A phenylalanine on a loop marked one edge of the binding site on a DUF5753 domain-containing protein from Micromonospora. Beside it lay a stretch of largely hydrophobic strands, flanked by acidic and basic side chains. A 63-residue minibinder with three helices was modelled against this surface. Every structure and every effect on binding described here was computed, and none was measured.

Target sequence: MEANAVALRTCQPSLVPGLLQTEEYARAVLTGQGIHTPAEVGQLVAGRMARQELIDGPAPRRFTAVVDEAALRRVVGGPDVQRAQLERLVEWSALPHVRLYVVPAGAGAHPGLAGGFVLATLPDGDEVAYVDGVFGQVMDRPGAIDTLRSMWDTLLGEALSEGASLELIGKLVSEL

Starting binder sequence: NRRIGSQLRIRIMFMDITDEDEEMLLKIAAELEAENGVDTDEQIYRVMDEIQRRFREYLLRKR

Backbone model:
């Protein structure tokens, strides 16, 4: 499948963003949904790993993620799988086109608590949103996009700096 | 190029669906584009809403 977006911004309140997941973390997430056969989980994991080319391939897209601290603290797949996932986030953050921000637990309520979303910037400058959920939904109506942009701005204002975010992730790695 | 096509690419990129489900999504989209006008922004919004509604119904029927 050909990817059209030139930049991606994602908010993730409960899980590591899909495009940043390790294979075993993704397997645990998809298995835990409880609605897929093992063969289907295998196919979905492979698809998720293949899409990481958007980030670490030859023509990488700009990728900015705001992740809630709770998503980093929930142990998914057991301690070893979670630790490997957090270590992978540190590796992702070293790439110049990847920016990773954490909203700390102390920030309280923020817009991402309503659910995860992605804002995708298209080559012509227009934006399309993908809103997470059991069935997911794509939105491009201007009012919806403006609302999500406002939520994104609030999230960045609540997040730690990139440096402080990386320090927090490193601390969480040491605790596993 | 086409706005509906771009939105479907975004959906496929971020929604975890099997190859079979992706084929159904594209089939639903093709049928609705053939049956409806897609010349104005409002027509495109309505068609995309219906694509997503029918795809959700398809997914529910599989379970």
């Amino acid at each position: 499948m050909e990817a059209n977006a030139v930049a991606l911004r994602t908010c993730q309140p409960s899980l590591v963003p899909g495009l940043l997941q390790t294979e075993e973390y993704a397997r645990a997430v998809l298995t835990g949904q409880g609605i897929h056969t093992p063969a289907e989980v295998g196919q979905l994991v492979a698809g998720r790993m293949a899409r990481q080319e958007l980030i670490d391939g030859p023509a990488p897209r700009r990728f900015t993620a705001v992740v809630d601290e709770a998503a980093l603290r929930r142990v998914v797949g057991g301690p070893d799988v979670q630790r490997a996932q957090l270590e992978r986030l540190v590796e992702w953050s070293a790439l110049p086109h990847v920016r990773l921000y954490v909203v700390p637990a102390g920030a309280g309520a923020h817009p991402g608590l309503a659910g995860g979303f992605v804002l995708a910037t298209l080559p012509d400058g227009d934006e399309v949103a993908y809103v997470d959920g059991v069935f997911g939904q794509v939105m491009d109506r201007p009012g919806a996009i403006d609302t999500l942009r406002s939520m994104w701005d609030t999230l960045l204002g609540e997040a730690l700096s990139e440096g402080a975010s990386l320090e927090l992730i490193g601390k969480l790695v040491s605790e596993l | 190029n086409r706005r509906i096509g771009s939105q479907l690419r975004i959906r496929i990129m971020f929604m975890d669906i099997t190859d079979e489900d992706e084929e159904m999504l594209l089939k639903i989209a093709a049928e609705l584009e053939a049956e409806n006008g897609v010349d104005t922004d409002e027509q495109i919004y309505r068609v995309m809403d219906e694509i997503q509604r029918r795809f959700r119904e398809y997914l529910l029927r599989k379970r």

The binder's first helix lay across the strands, with I10 against the target's A120 and V128, and F14 among the target's L8, L19, V118 and Y130. The following binder loop reached the target's R48 and R51, while the third helix met its R141 and the loop phenylalanine, F135. Each candidate carried one replacement in the binder and was compared with the reference, the best design up to that point.

The first candidate carried Q7M, in the first helix. The glutamine had rested against the target's V128, V138 and D140 and hydrogen-bonded to D140. The replacement was predicted to boost binding, and the candidate became the reference. Methionine gave up the hydrogen bond but kept those neighbours and added M139. Nearby, binder R3 gained a salt bridge to target D126, and binder S6 met target L122. A flexible, nonpolar chain probably suited the valines better than an amide did.

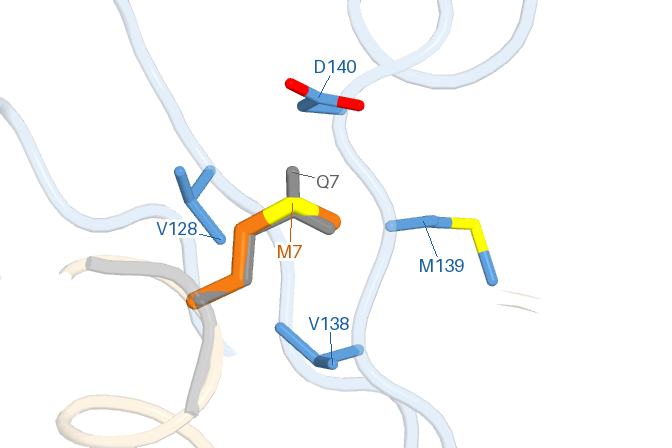
Q7M beside target V128, V138, M139 and D140, with the old side chain in gray, the new one in orange and the target's residues in blue. Only one of the repeated predictions is pictured each time, with dashes for its possible hydrogen bonds; some don't hold up in repeat predictions, and the text doesn't count them.

One turn along the helix, R11Y replaced an arginine that lay against the target's V138 and hydrogen-bonded to the backbone of F135 and G136. The result was a large predicted gain, and the reference now carried both Q7M and R11Y. Tyrosine kept a hydrogen bond to the F135 backbone while settling against Y130, G136 and V138. Its likely advantage was that it combined a broad ring, able to cover hydrophobic surface, with a polar tip able to engage the loop.

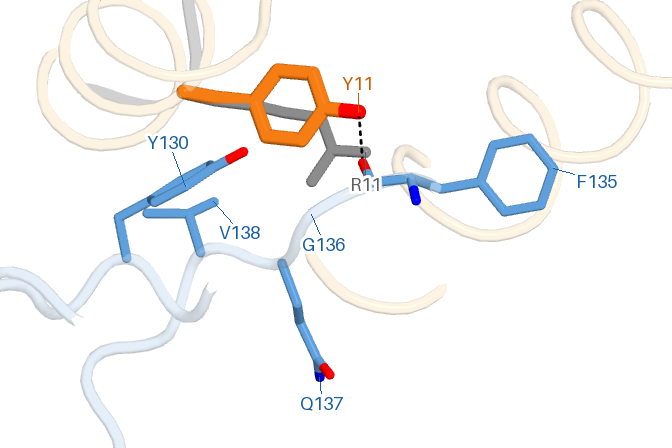
R11Y with target Y130, F135, G136, Q137 and V138.

R2Q removed the charge from an arginine near the binder's amino terminus, which in the reference formed a salt bridge with target D124. Predicted binding was about the same, and the reference stood. Glutamine found no lasting partner on the target. The bridge apparently contributed little, as is common for ion pairs exposed to water.

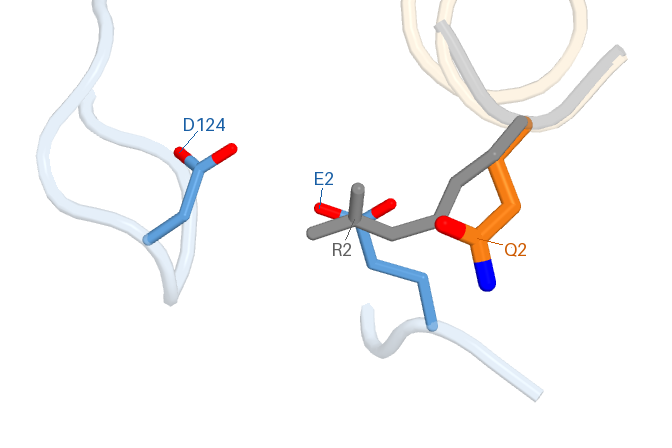
R2Q near target E2 and D124.

In the loop after the first helix, M15G removed a side chain that leaned on the target's Y130 and F135. The candidate performed on a par with the reference in silico and was not retained. Glycine only grazed Y130. Binder M7 lost contact with target M139 and binder Y11 with target G136, while binder D19 drew against target Q43. Other binder residues still covered both aromatic rings, which may have made the methionine dispensable.

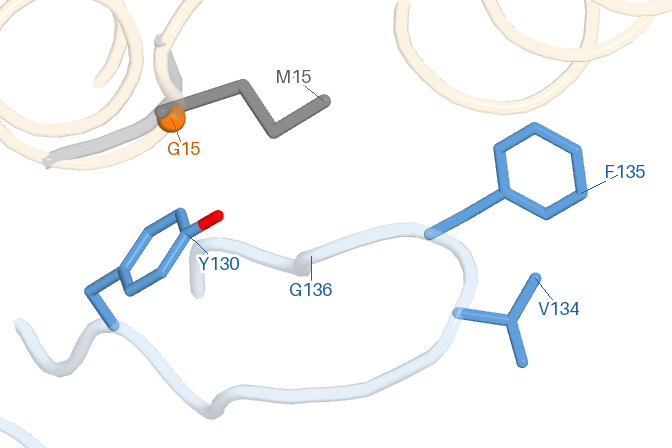
M15G with target Y130, V134, F135 and G136.

M7W put a large, rigid ring system in place of the methionine that lay along the target's V128, V138, M139 and D140. This candidate was expected to be a much weaker binder and was discarded. Tryptophan touched only V138. Binder I10 lost its own contact with that valine, and binder R3 loosened from target D124 and D126. Taken with the glutamine and methionine results, this suggested a confined space that rewarded nonpolar character only when the side chain could conform to it.

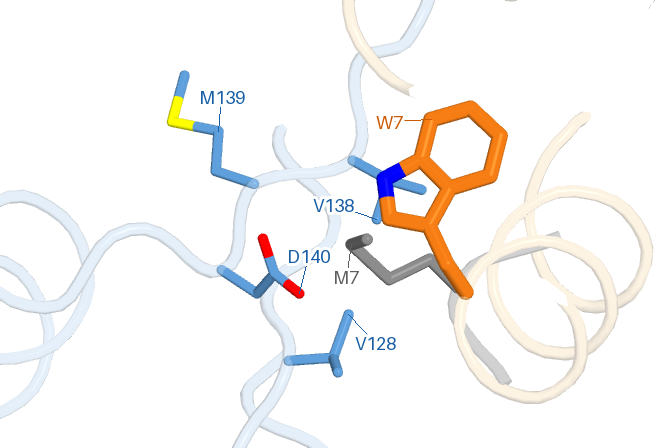
M7W beside target V128, V138, M139 and D140.

G5D added an acidic side chain to the first helix, where glycine had just brushed the target's M1. Neither a gain nor a loss was predicted, so the glycine stayed. Aspartate made no persistent contact with the target and presumably faced solvent.

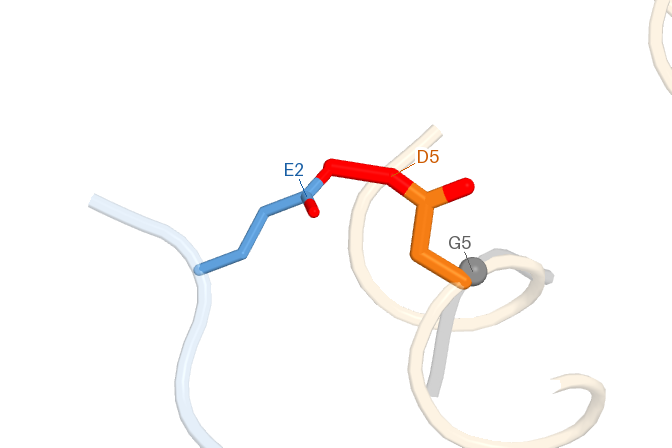
G5D near target E2.

R2I exchanged the arginine paired with target D124 for a branched hydrocarbon. Binding was predicted to remain much as it was, and the reference was kept. Isoleucine did not engage the target, suggesting that no hydrophobic patch lay within useful reach.

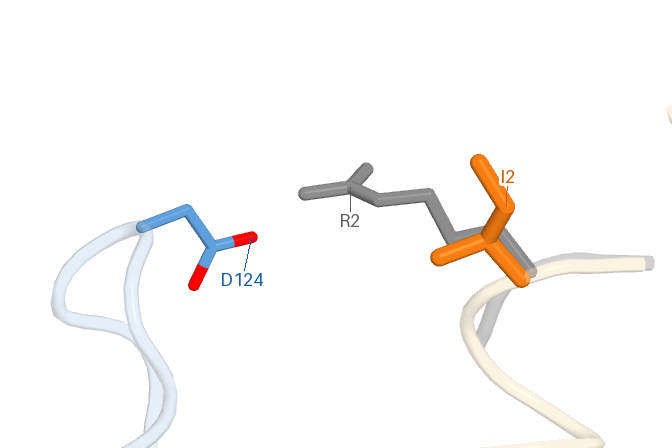
R2I near target D124.

In the third helix, R56E reversed the charge of a residue lying against the target's F135. The candidate roughly matched the reference in silico and did not displace it. Glutamate still touched the ring, although binder R3 lost its salt bridges to target D124 and D126. The contact at position 56 probably depended more on the aliphatic part of the side chain than on its charge.

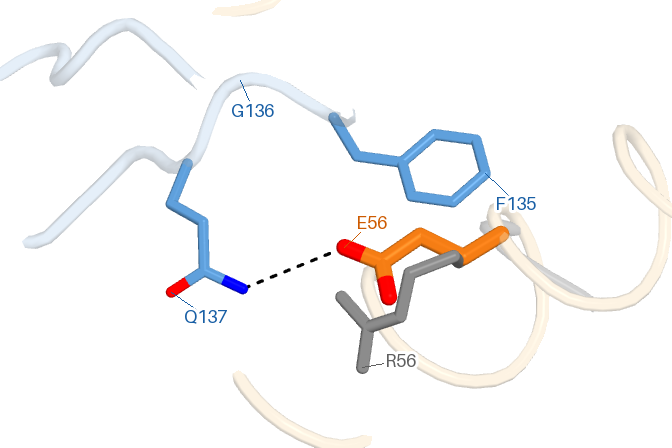
R56E with target F135, G136 and Q137.

R2E placed a negative charge where arginine had bridged to the target's acidic D124. No clear change in binding was predicted, and the replacement was set aside. Glutamate held no stable contact. With polar, hydrophobic and acidic residues all tolerated, position 2 seemed free to turn away from the target.

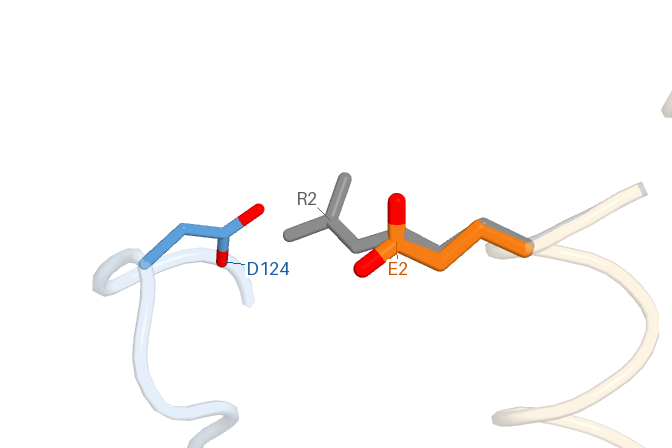
R2E near target D124.

R56K kept the positive charge of the arginine beside target F135 but changed its end group. This candidate was expected to bind about as well as the reference, which remained in place. Lysine also rested on the phenylalanine, consistent with a contact that a run of methylene groups could supply.

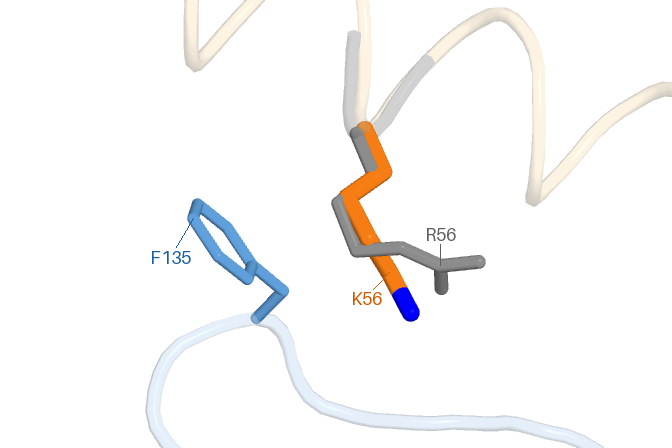
R56K with target F135.

D16T altered a binder loop aspartate that touched the target's L30 and L44 and formed salt bridges with R48 and R51. The predicted effect was neutral, and aspartate was retained. Threonine preserved the leucine contacts and hydrogen-bonded to R48, but the bridges disappeared, as did the links from binder R3 to target D124 and binder S6 to target N4. Since a charge pays a price for leaving water, a small neutral hydrogen-bonding group may have offered a similar net return.

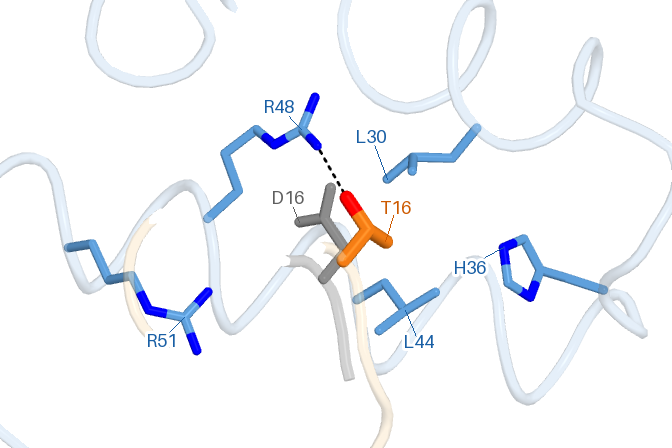
D16T among target L30, H36, L44, R48 and R51.

In the second helix, L26K introduced a charge where leucine had touched the target's M1. Predicted binding was essentially unchanged, and the candidate was not carried forward. Lysine made no regular contact with the target. Chain ends are often mobile, so contact with this terminal methionine may have been worth little.

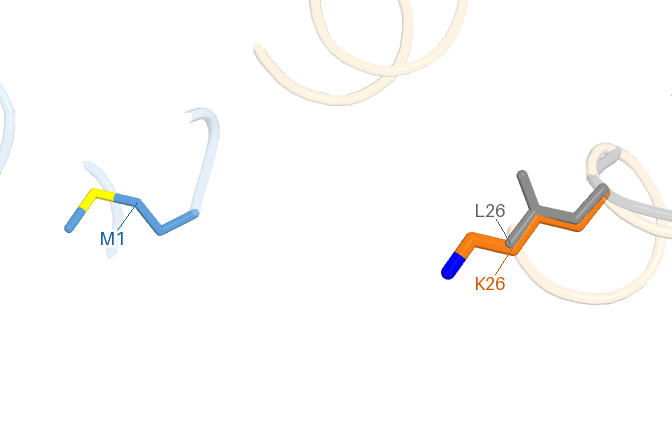
L26K near target M1.

L8I moved the branch point of a leucine in the binder's first helix that had only skimmed the target's M1. It came out level with the reference in silico and was not adopted. Isoleucine met M1 more fully, apparently without benefit, and preserved the size and hydrophobic character of the position.

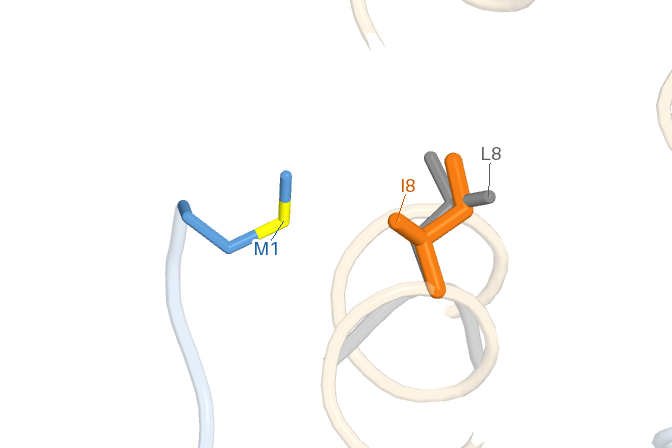
Binder replacement L8I near target M1.

At the start of the second helix, D19N neutralized an aspartate that hydrogen-bonded to the target's Q43. Binding was expected to be similar, leaving the reference as it was. Asparagine retained only a glancing contact with Q43. The hydrogen bond was probably a peripheral one that water could readily replace.

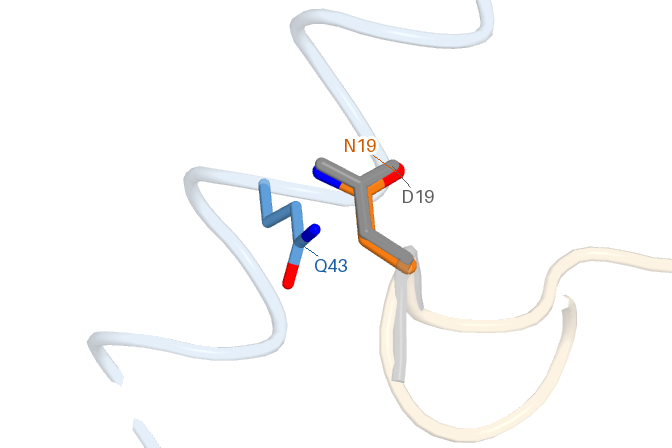
D19N beside target Q43.

R9G stripped the side chain from an arginine in the first helix that lay along the target's M1, E2 and A3. No appreciable gain or loss was predicted, and arginine stayed. Glycine kept only faint contact with these residues, a further suggestion that the target's amino terminus provided little anchorage.

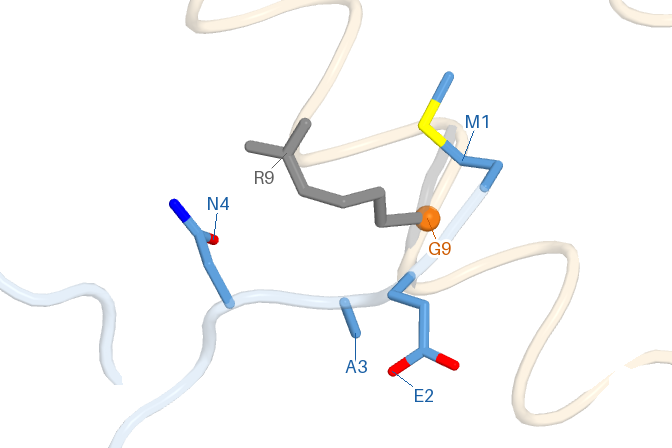
R9G with target M1, E2, A3 and N4.

M13V shortened a residue near the end of the first helix that rested against the target's R51 and L54 and hydrogen-bonded to R51 through its own backbone. The candidate was expected to be a comparable binder and was not taken further. Valine preserved these interactions. A backbone hydrogen bond needs no particular side chain, and a smaller nonpolar group appeared sufficient for the rest.

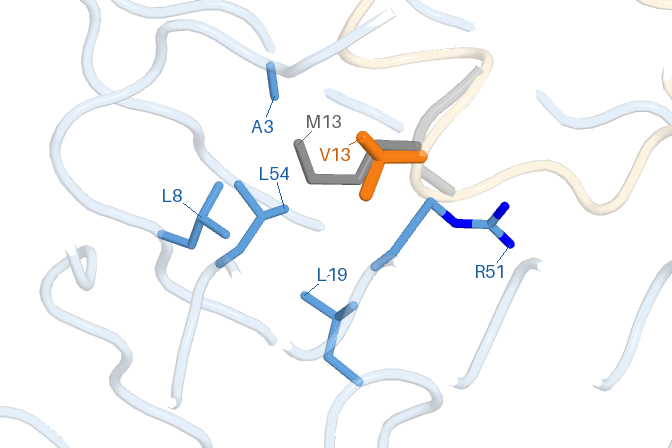
M13V among target A3, L8, L19, R51 and L54.

Y45H put a smaller, more polar ring in the third helix, where tyrosine had lain across the target's D140, R141 and P142. The two designs performed alike in silico, so the reference held. Histidine stayed against R141 and hydrogen-bonded to D140 but no longer reached P142. The new polar interaction may have offset the lost surface.

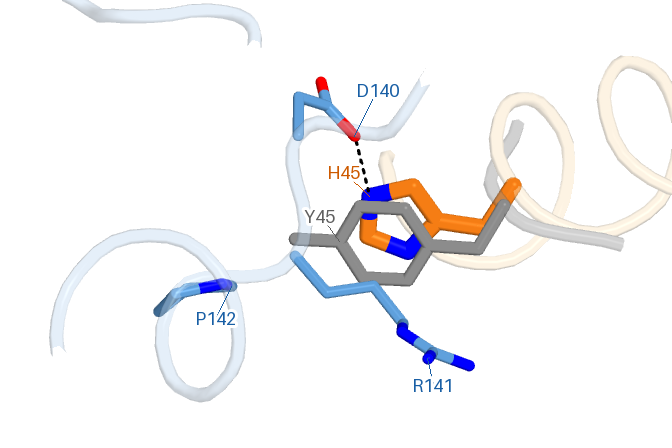
Y45H with target D140, R141 and P142.

Y11D substituted a short acid for the tyrosine that contacted the target's Y130, G136 and V138 and hydrogen-bonded to the F135 backbone. It was predicted to diminish binding sharply and was dropped. Aspartate kept only the V138 contact, while binder M15 parted from target F135 and binder R3 from target D124. Unlike arginine or tyrosine, aspartate was probably too short to reach the loop, and it could not donate a hydrogen bond to a backbone carbonyl. Its charge would also have been poorly accommodated beside valine.

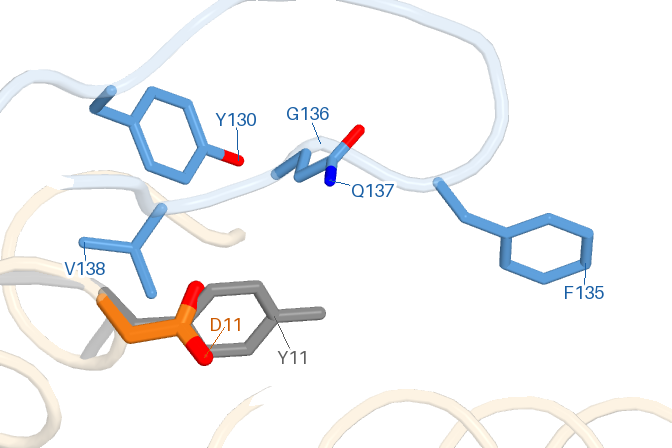
Y11D with target Y130, F135, G136, Q137 and V138.

L8R placed a long, charged side chain at the binder leucine that lightly touched target M1. The candidate underperformed in silico, and the leucine was kept. Arginine had no consistent target contact, but the interface shifted elsewhere. Binder Y11 lost its hydrogen bond to the F135 backbone, and binder R3 and R9 lost target D124 and M1, respectively. Binder T18, D19 and M48 gained contacts with target E40, Q43 and V138. Local contacts did not explain the predicted loss. Because isoleucine was tolerated, a hydrophobic residue here may have helped to position the binder's first helix.

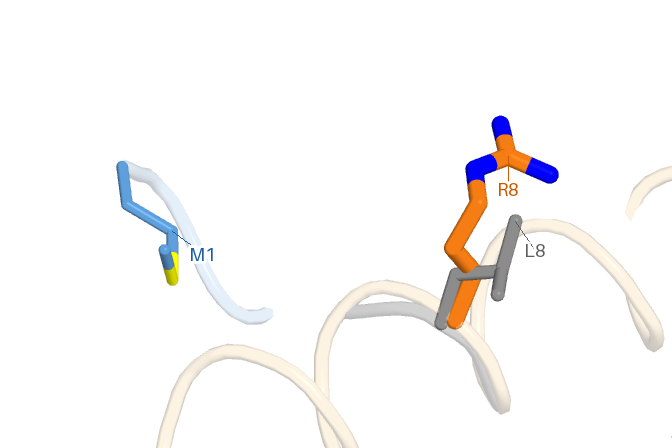
Binder replacement L8R near target M1.

The best design overall was therefore the one carrying Q7M and R11Y. It had a confidently modelled interface and was expected to be a much stronger binder than the starting design.

Final binder sequence: NRRIGSMLRIYIMFMDITDEDEEMLLKIAAELEAENGVDTDEQIYRVMDEIQRRFREYLLRKR

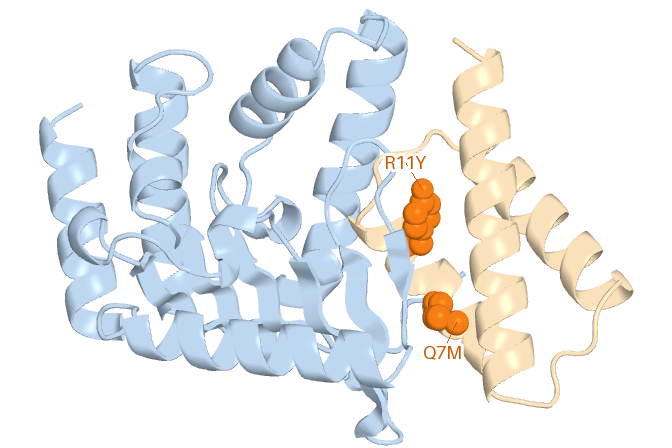
The whole final complex, with the target in pale blue, the binder in pale orange and the side chains that differ from the start as orange spheres.

The predictions favored a binder whose first helix fitted closely over the target's V128, Y130 and V138. Binder position 7 did best with a flexible, nonpolar side chain, methionine, and position 11 with tyrosine, whose ring covered the strands while the residue hydrogen-bonded to the F135 backbone. Binder I10 and F14 completed this hydrophobic face, L59 and L60 lay against target F135, and E42 and D49 paired with target R141. These residues were never varied, so their importance could only be inferred from their contacts.

The models tolerated a smaller nonpolar residue at binder position 13, threonine at 16, histidine at 45 and either charge at 56. Individual replacements at positions 2, 5, 9, 15, 19 and 26 also made little predicted difference, even when a salt bridge or hydrogen bond was lost. What the predictions disfavored was a bulky, rigid ring at position 7, a short acid at position 11, and arginine in place of a hydrophobic residue at position 8.